# Reading the interface between a minibinder and a BrnT family toxin

The binder covers a mixed surface on its target, a bacterial BrnT family toxin: a patch of methionine, leucine and tyrosine side chains, a helix bearing both hydrophobic and charged residues, a polar loop and an acidic tail. All structures here are models, so every effect on binding is a prediction rather than a measurement.

Target sequence: MDAKLSWNETKRQINLQKHGLDFASAGVVLDSRYRLDIPVVRGAELRTMSMSYAMGFLAVLTVVHTARDASIRIISFRRASREEREAYLVWIENECDEP

Starting binder, 93 residues: DNIAGGLSAESLAELNRVMDSFVAFLKRVESKDYPDFKRLAAQVKEAPTRETLLQLKVAVYEMGSDKSLRTFAPKNRAEVKTYVRQILSILAR

Co-folded model of the target and the binder:
């Protein structure tokens, strides 16, 4: 990861309390070679939803983030919804055709 | 579809044997990945579904990456790559 991570500290604490996942550890998804990125629009802001399986969690995880100058601003970090997990599994099945 | 739980009984038995060998190897070399891979392998053995097999595929892809291989002593990296290739080959059937 070349870009620094940033976040609103109050939102980091809320996310940690609600989901049990620390924004500081979002690299487990963002540094994954098998990460699926989906663009998401919230009003006038472009966000990216990044998804990856994480073996340490036995789960697909989702990071929502946006670009800020020279950093990646983390908005949320949680387990993927059922729909997100299915999209990831379909993507993996079709895009990872290694021998 | 070759991943969605469509493996033959023979391929599944072979997968289980290779996973057991890899778990034993990870324990022997005291890899940081041992506890997590052991848990994943047990999950796959208990329920070899489309989802668990795809999760295994992603996990071994990650373990075979240059970044992950650097967490192993150089003398052990070829054996890791061999296990990764074996598992991926079975999953591709």
């Amino acid at each position: 990861m070349d870009a620094k991570l940033s976040w609103n500290e109050t939102k980091r604490q809320i996310n940690l309390q609600k989901h049990g996942l620390d924004f500081a550890s979002a690299g487990v998804v963002l540094d994954s070679r098998y990460r699926l990125d989906i663009p998401v629009v919230r009003g006038a802001e472009l966000r990216t939803m990044s998804m990856s399986y994480a073996m340490g969690f036995l789960a697909v995880l989702t990071v929502v983030h946006t670009a800020r100058d020279a950093s990646i601003r983390i908005i949320s970090f949680r387990r993927a919804s059922r729909e997100e997990r299915e999209a990831y599994l379909v993507w993996i099945e079709n895009e990872c055709d290694e021998p | 579809d070759n991943i969605a739980g469509g493996l033959s009984a023979e391929s599944l038995a072979e997968l289980n044997r290779v996973m057991d060998s890899f778990v034993a190897f990870l324990k022997r070399v005291e890899s940081k990945d041992y506890p997590d891979f052991k848990r994943l392998a047990a999950q796959v053995k208990e329920a070899p579904t489309r989802e668990t097999l795809l999760q295994l595929k992603v996990a071994v892809y990650e373990m075979g990456s240059d970044k992950s291989l650097r967490t192993f002593a150089p003398k052990n990296r070829a054996e890791v790559k061999t296990y990764v290739r074996q598992i991926l080959s079975i999953l591709a059937r």

Binder helix 2 lies over target Met55, Gly56 and Leu58. Binder helix 3 runs from the target helix carrying Leu89 and Ile92, past Tyr53, to the loop around Tyr34. Each design is built from and compared with the template, the best sequence so far, which is initially the starting binder.

## 1. E51W

Binder Glu51, in helix 3, forms a salt bridge with target Arg85 and rests against Leu89. With tryptophan here, the design is predicted to bind worse, so Glu51 stays. The new pose is too uncertain to interpret, although losing the charge pair is a plausible cost.

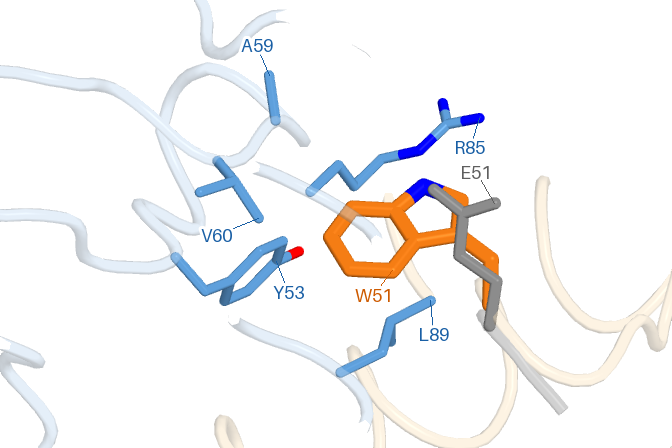
E51W with target Tyr53, Arg85 and Leu89, showing the old side chain in gray, the new one in orange and target residues in blue. Only one of the repeated predictions is pictured each time, with dashes for its possible hydrogen bonds; some don't hold up in repeat predictions, and the text doesn't count them.

## 2. Y61L

Farther along helix 3, binder Tyr61 touches target Tyr34 and Cys96 and hydrogen-bonds to the backbone of Cys96 and Glu98. The leucine design is predicted to bind far more tightly and becomes the template. Leu61 keeps only the Tyr34 contact, while binder Lys57 gains a hydrogen bond to the backbone of target Ile92. A smaller hydrophobic residue may let the helix settle more favorably, outweighing the lost bonds to the tail.

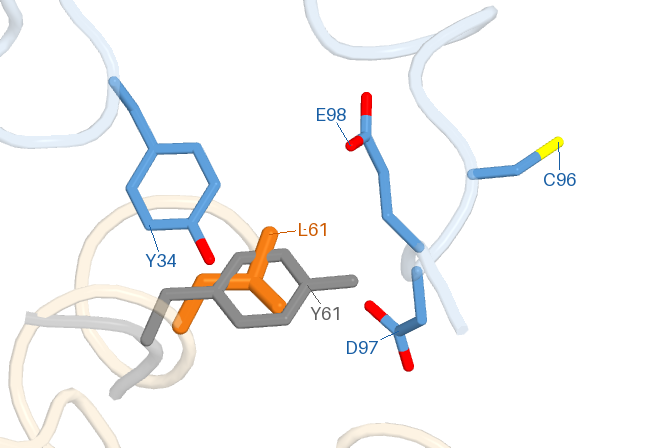
Y61L beside target Tyr34, Cys96 and Glu98.

## 3. Q55W

Binder Gln55, in the middle of helix 3, lies against target Tyr53. With tryptophan, the modelled interface deteriorates sharply, and the template stands. The indole adds contacts with target Val60, Tyr88 and Leu89, but binder Arg50 loses its salt bridge to Glu86, Lys57 its bond to Ile92, and Asp33 its contact with Met55. Accommodating so large a ring probably shifts the rest of the binder.

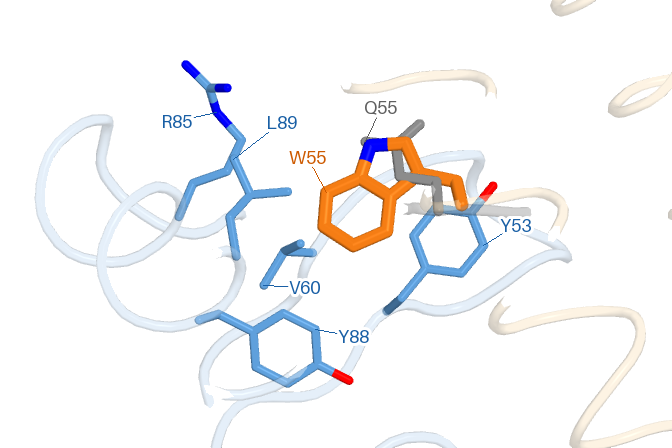
Q55W among target Tyr53, Val60, Tyr88 and Leu89.

## 4. D36L

In helix 2, binder Asp36 meets target Met55 and Gly56. The leucine design is predicted to bind much more weakly and is set aside. Leu36 touches the same residues, but binder Leu40 parts from Met55 and binder Val58 from Tyr34. The extra bulk may disturb the surrounding fit, even though leucine usually suits a methionine neighbor.

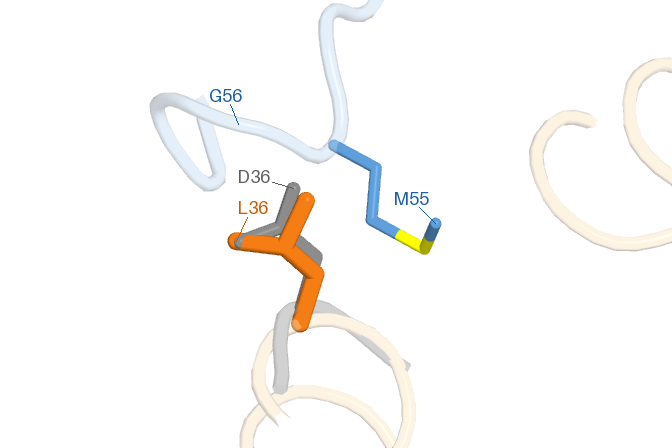
D36L next to target Met55 and Gly56.

## 5. Q55Y

Tyrosine replaces binder Gln55, the neighbor of target Tyr53. Predicted binding is essentially unchanged, so the template keeps glutamine. The new ring reaches target Tyr53, Val60 and Leu89 without the losses that accompany tryptophan. There seems to be room for a single ring, but no clear reward for it.

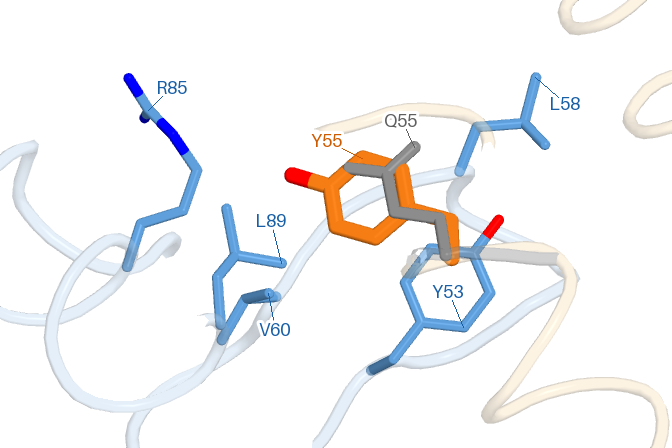
Q55Y with target Tyr53, Val60 and Leu89.

## 6. L61V

Binder Leu61, which leans on target Tyr34, is shortened to valine. This design is predicted to bind far worse, and leucine stays. Val61 still reaches Tyr34, but binder Arg50 and Lys57 lose their respective links to target Glu86 and Ile92. Valine branches at the beta carbon, close to the backbone, which may suit both the helix and its packing less well.

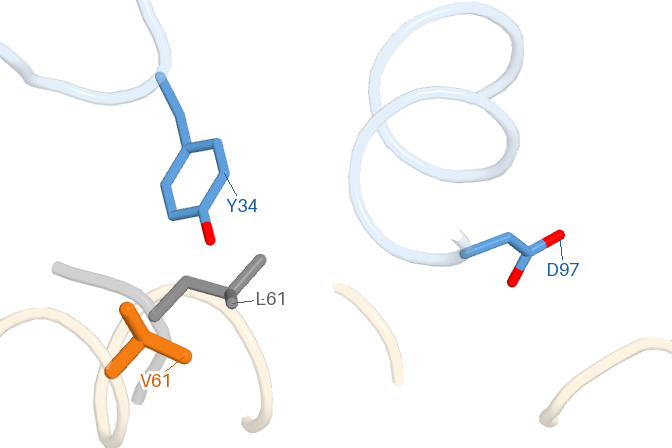
L61V near target Tyr34 and Asp97.

## 7. D36E

Glutamate lengthens binder Asp36, beside target Met55 and Gly56, while preserving its charge. The modelled interface deteriorates greatly, so aspartate is retained. The local contacts persist, and binder Lys57 even gains a salt bridge to target Asp97, so contacts do not explain the result. Together with D36L, it suggests that this position needs a short side chain.

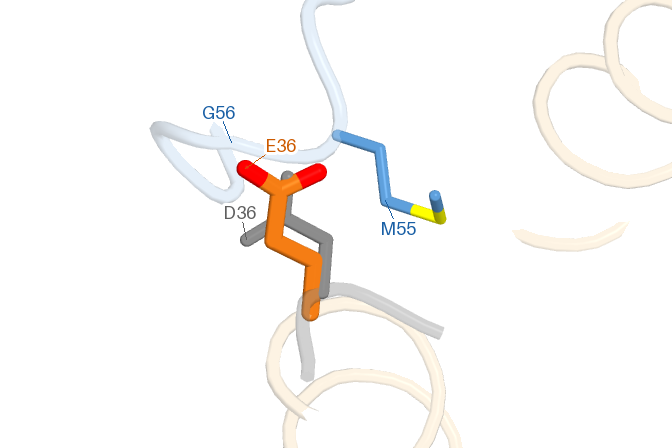
D36E beside target Met55 and Gly56.

## 8. L61I

Binder Leu61, against target Tyr34, becomes its isomer isoleucine. The design is predicted to bind much more weakly and is dropped. Ile61 keeps the Tyr34 contact and binder Ala59 gains one with target Met55, but the Arg50 and Lys57 links break as they do with valine, and binder Leu54 leaves target Leu89. Since size is unchanged, beta branching is the likely problem.

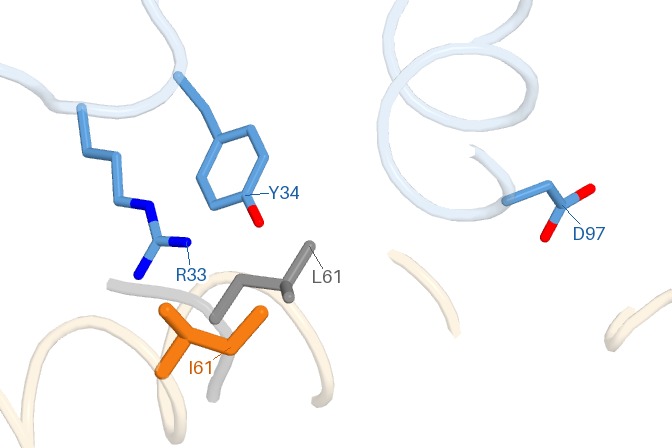
L61I with target Arg33, Tyr34 and Asp97.

## 9. K57F

Binder Lys57, in helix 3, donates a hydrogen bond to the backbone of target Ile92. With phenylalanine, the binder is predicted to bind far worse, so lysine remains. The model cannot place this design reliably. A phenyl ring has no hydrogen-bond donor, which may account for the decline.

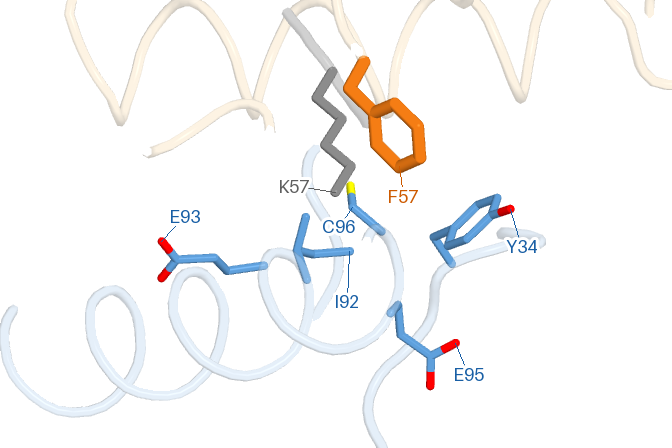
K57F near target Ile92, Glu93 and Cys96.

## 10. S65T

Binder Ser65, in the loop after helix 3, only grazes target Arg33. With threonine, the modelled interface improves, and this design becomes the template. Thr65 sits against Arg33, while binder Glu62 gains packing with target Ser32 and a hydrogen bond to the Tyr34 backbone. The added methyl group probably fills a small gap and steadies the binder against this target loop.

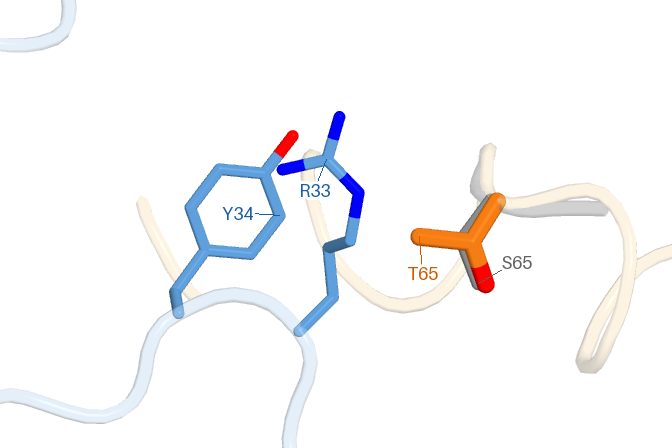
S65T beside target Arg33 and Tyr34.

## 11. L54Q

Binder Leu54, in helix 3, spans target Leu89 and Glu93. The glutamine design is predicted to bind far more weakly and is not kept. Gln54 touches Glu93 but loses Leu89, suggesting that a polar amide cannot replace the hydrophobic contact between leucines.

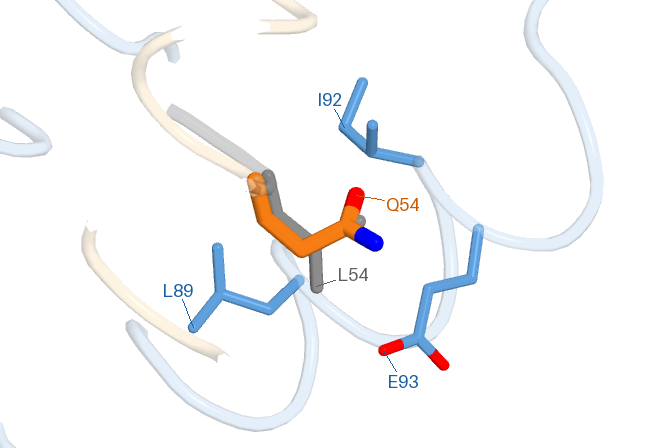
L54Q facing target Leu89, Ile92 and Glu93.

## 12. L61V

Valine again replaces binder Leu61 against target Tyr34, now in the template containing Thr65. The modelled interface deteriorates markedly, and Leu61 stays. Val61 still touches Tyr34, but binder Lys57 loses its hold on target Ile92, and binder Ala59 leaves Tyr53. The preference for leucine's shape appears to hold in both backgrounds.

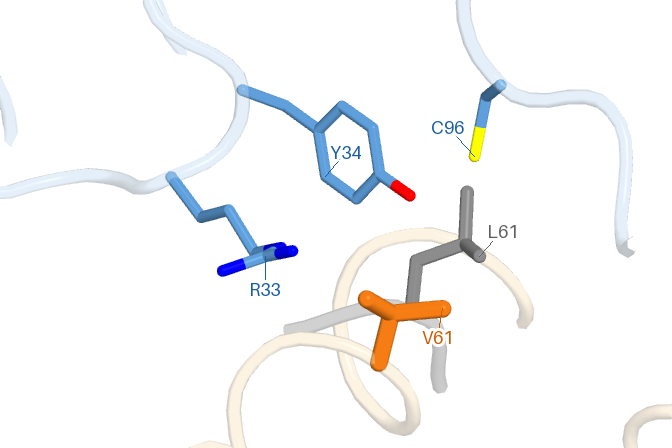
L61V with target Arg33, Tyr34 and Cys96.

## 13. F37I

Binder Phe37, in helix 2, presses against target Met55. With isoleucine, the design is predicted to bind much worse, leaving the template unchanged. Ile37 still meets Met55, but binder Asp36 loses target Gly56, and binder Leu40 loses Met55 and Leu58. The flat aromatic ring may set how the whole helix sits on this patch.

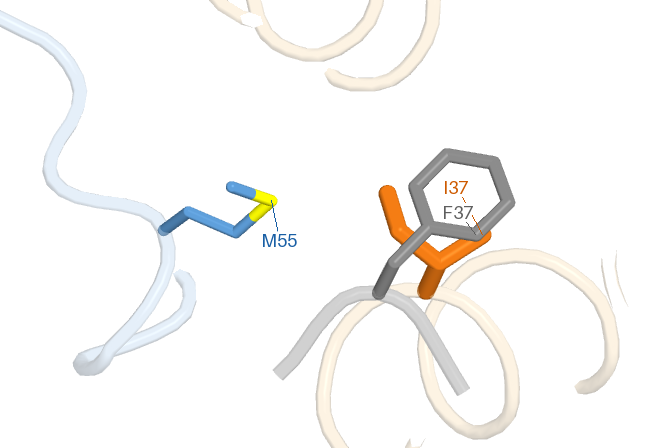
F37I against target Met55.

## 14. V58A

Binder Val58, in helix 3, is tucked among target Tyr34, Tyr53 and Ile92. Trimmed to alanine, the design is predicted to bind better and becomes the template. Ala58 keeps Tyr53 and Ile92, and binder Leu40 now reaches Tyr53, although binder positions 58 and 62 give up their packing against Tyr34. A small, helix-favoring residue may allow a closer approach.

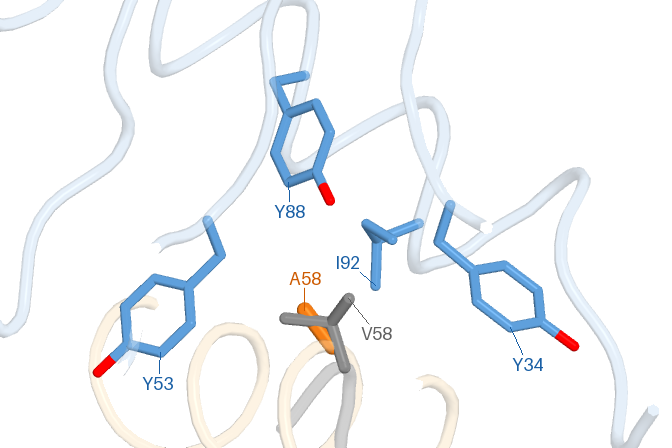
V58A among target Tyr34, Tyr53 and Ile92.

## 15. E62V

Near the end of helix 3, binder Glu62 hydrogen-bonds to target Ser32 and the backbone of Arg33 and Tyr34. The valine design is predicted to bind far more weakly and is discarded. Val62 only skims target Tyr53, Tyr88 and Ile92, while binder helix 2 loses contacts with Tyr53, Met55 and Gly56. Removing the polar anchor probably loosens the wider interface.

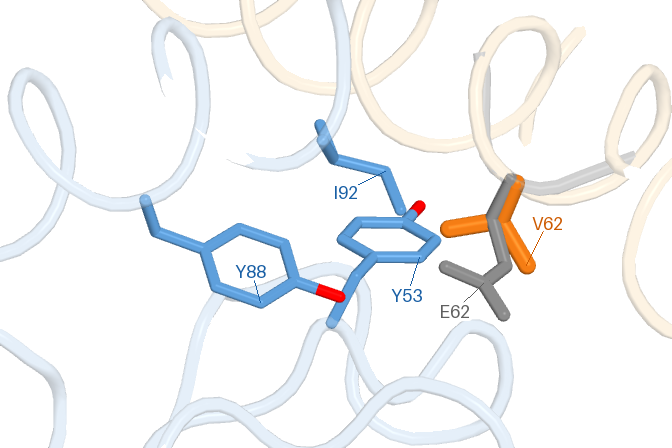
E62V near target Tyr53, Tyr88 and Ile92, with the old binder superimposed on the new pose.

## 16. E62L

Leucine replaces binder Glu62, the hydrogen-bonding partner of the target loop from Ser32 to Tyr34. The design is predicted to bind worse, so glutamate stays. Leu62 lies against target Tyr34 and Tyr53, but the loop hydrogen bonds vanish and binder Leu40 loses Tyr53 and Met55. Leucine's packing may compensate in part, which would explain a smaller decline than with valine.

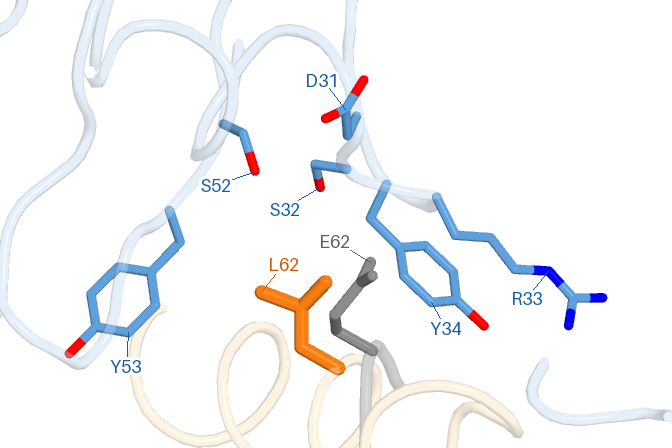
E62L with target Ser32, Arg33, Tyr34 and Tyr53.

## 17. Q43K

Binder Gln43, in helix 2, makes only glancing contact with target Leu58. With lysine, the design is predicted to bind about equally well, and the template keeps Gln43. Lys43 is similarly peripheral, which probably explains the tolerance. Elsewhere, binder Leu61 gains contact with target Cys96, while binder Arg39 loses its hydrogen bond to the Gly56 backbone.

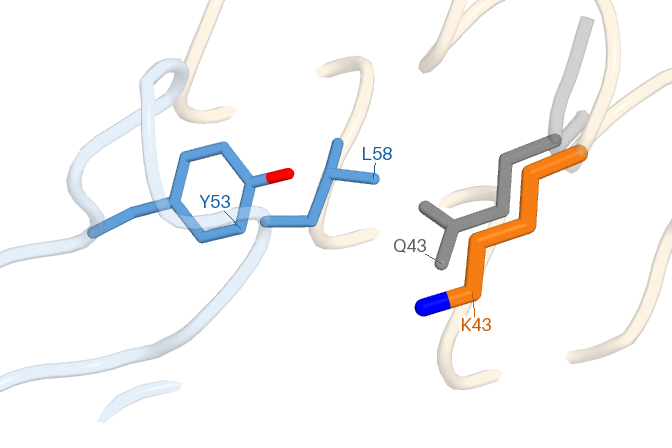
Q43K near target Tyr53 and Leu58.

## The best design and what the target favors

The best design carries the substitutions V58A/Y61L/S65T. It is predicted to bind far more tightly than the starting binder, and its interface is modelled with confidence.

Final sequence: DNIAGGLSAESLAELNRVMDSFVAFLKRVESKDYPDFKRLAAQVKEAPTRETLLQLKAAVLEMGTDKSLRTFAPKNRAEVKTYVRQILSILAR

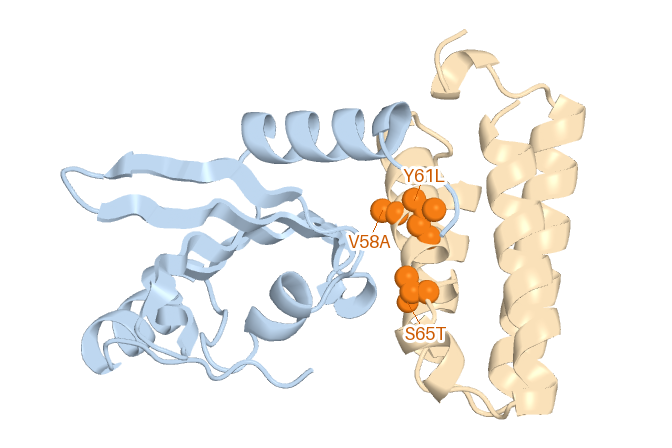
The whole final complex, with the target in pale blue, the binder in pale orange and the side chains changed by V58A/Y61L/S65T as orange spheres.

The predictions favor a hydrophobic center with closely matched shapes. On binder helix 3, that means leucine at 54 against target Leu89, a small alanine at 58 against Tyr53 and Ile92, and leucine at 61 against Tyr34. On binder helix 2, they favor a short Asp36 and an aromatic Phe37 beside target Met55.

Around that center, the predictions favor polar anchors: binder Glu51 paired with target Arg85, binder Lys57 donating hydrogen bonds to the target backbone around Ile92, and binder Glu62 bonding to the target loop from Ser32 to Tyr34, with binder Thr65 alongside. Binder position 55 tolerates tyrosine and position 43 lysine, without predicted gain.

The models argue against replacing the charged anchors with hydrophobic residues, placing beta-branched side chains at binder positions 37 or 61, enlarging 36, making 54 polar or putting tryptophan at 55. On this surface, extra contacts at one position are a poor guide to predicted binding, so judge each substitution by its effect on the whole interface.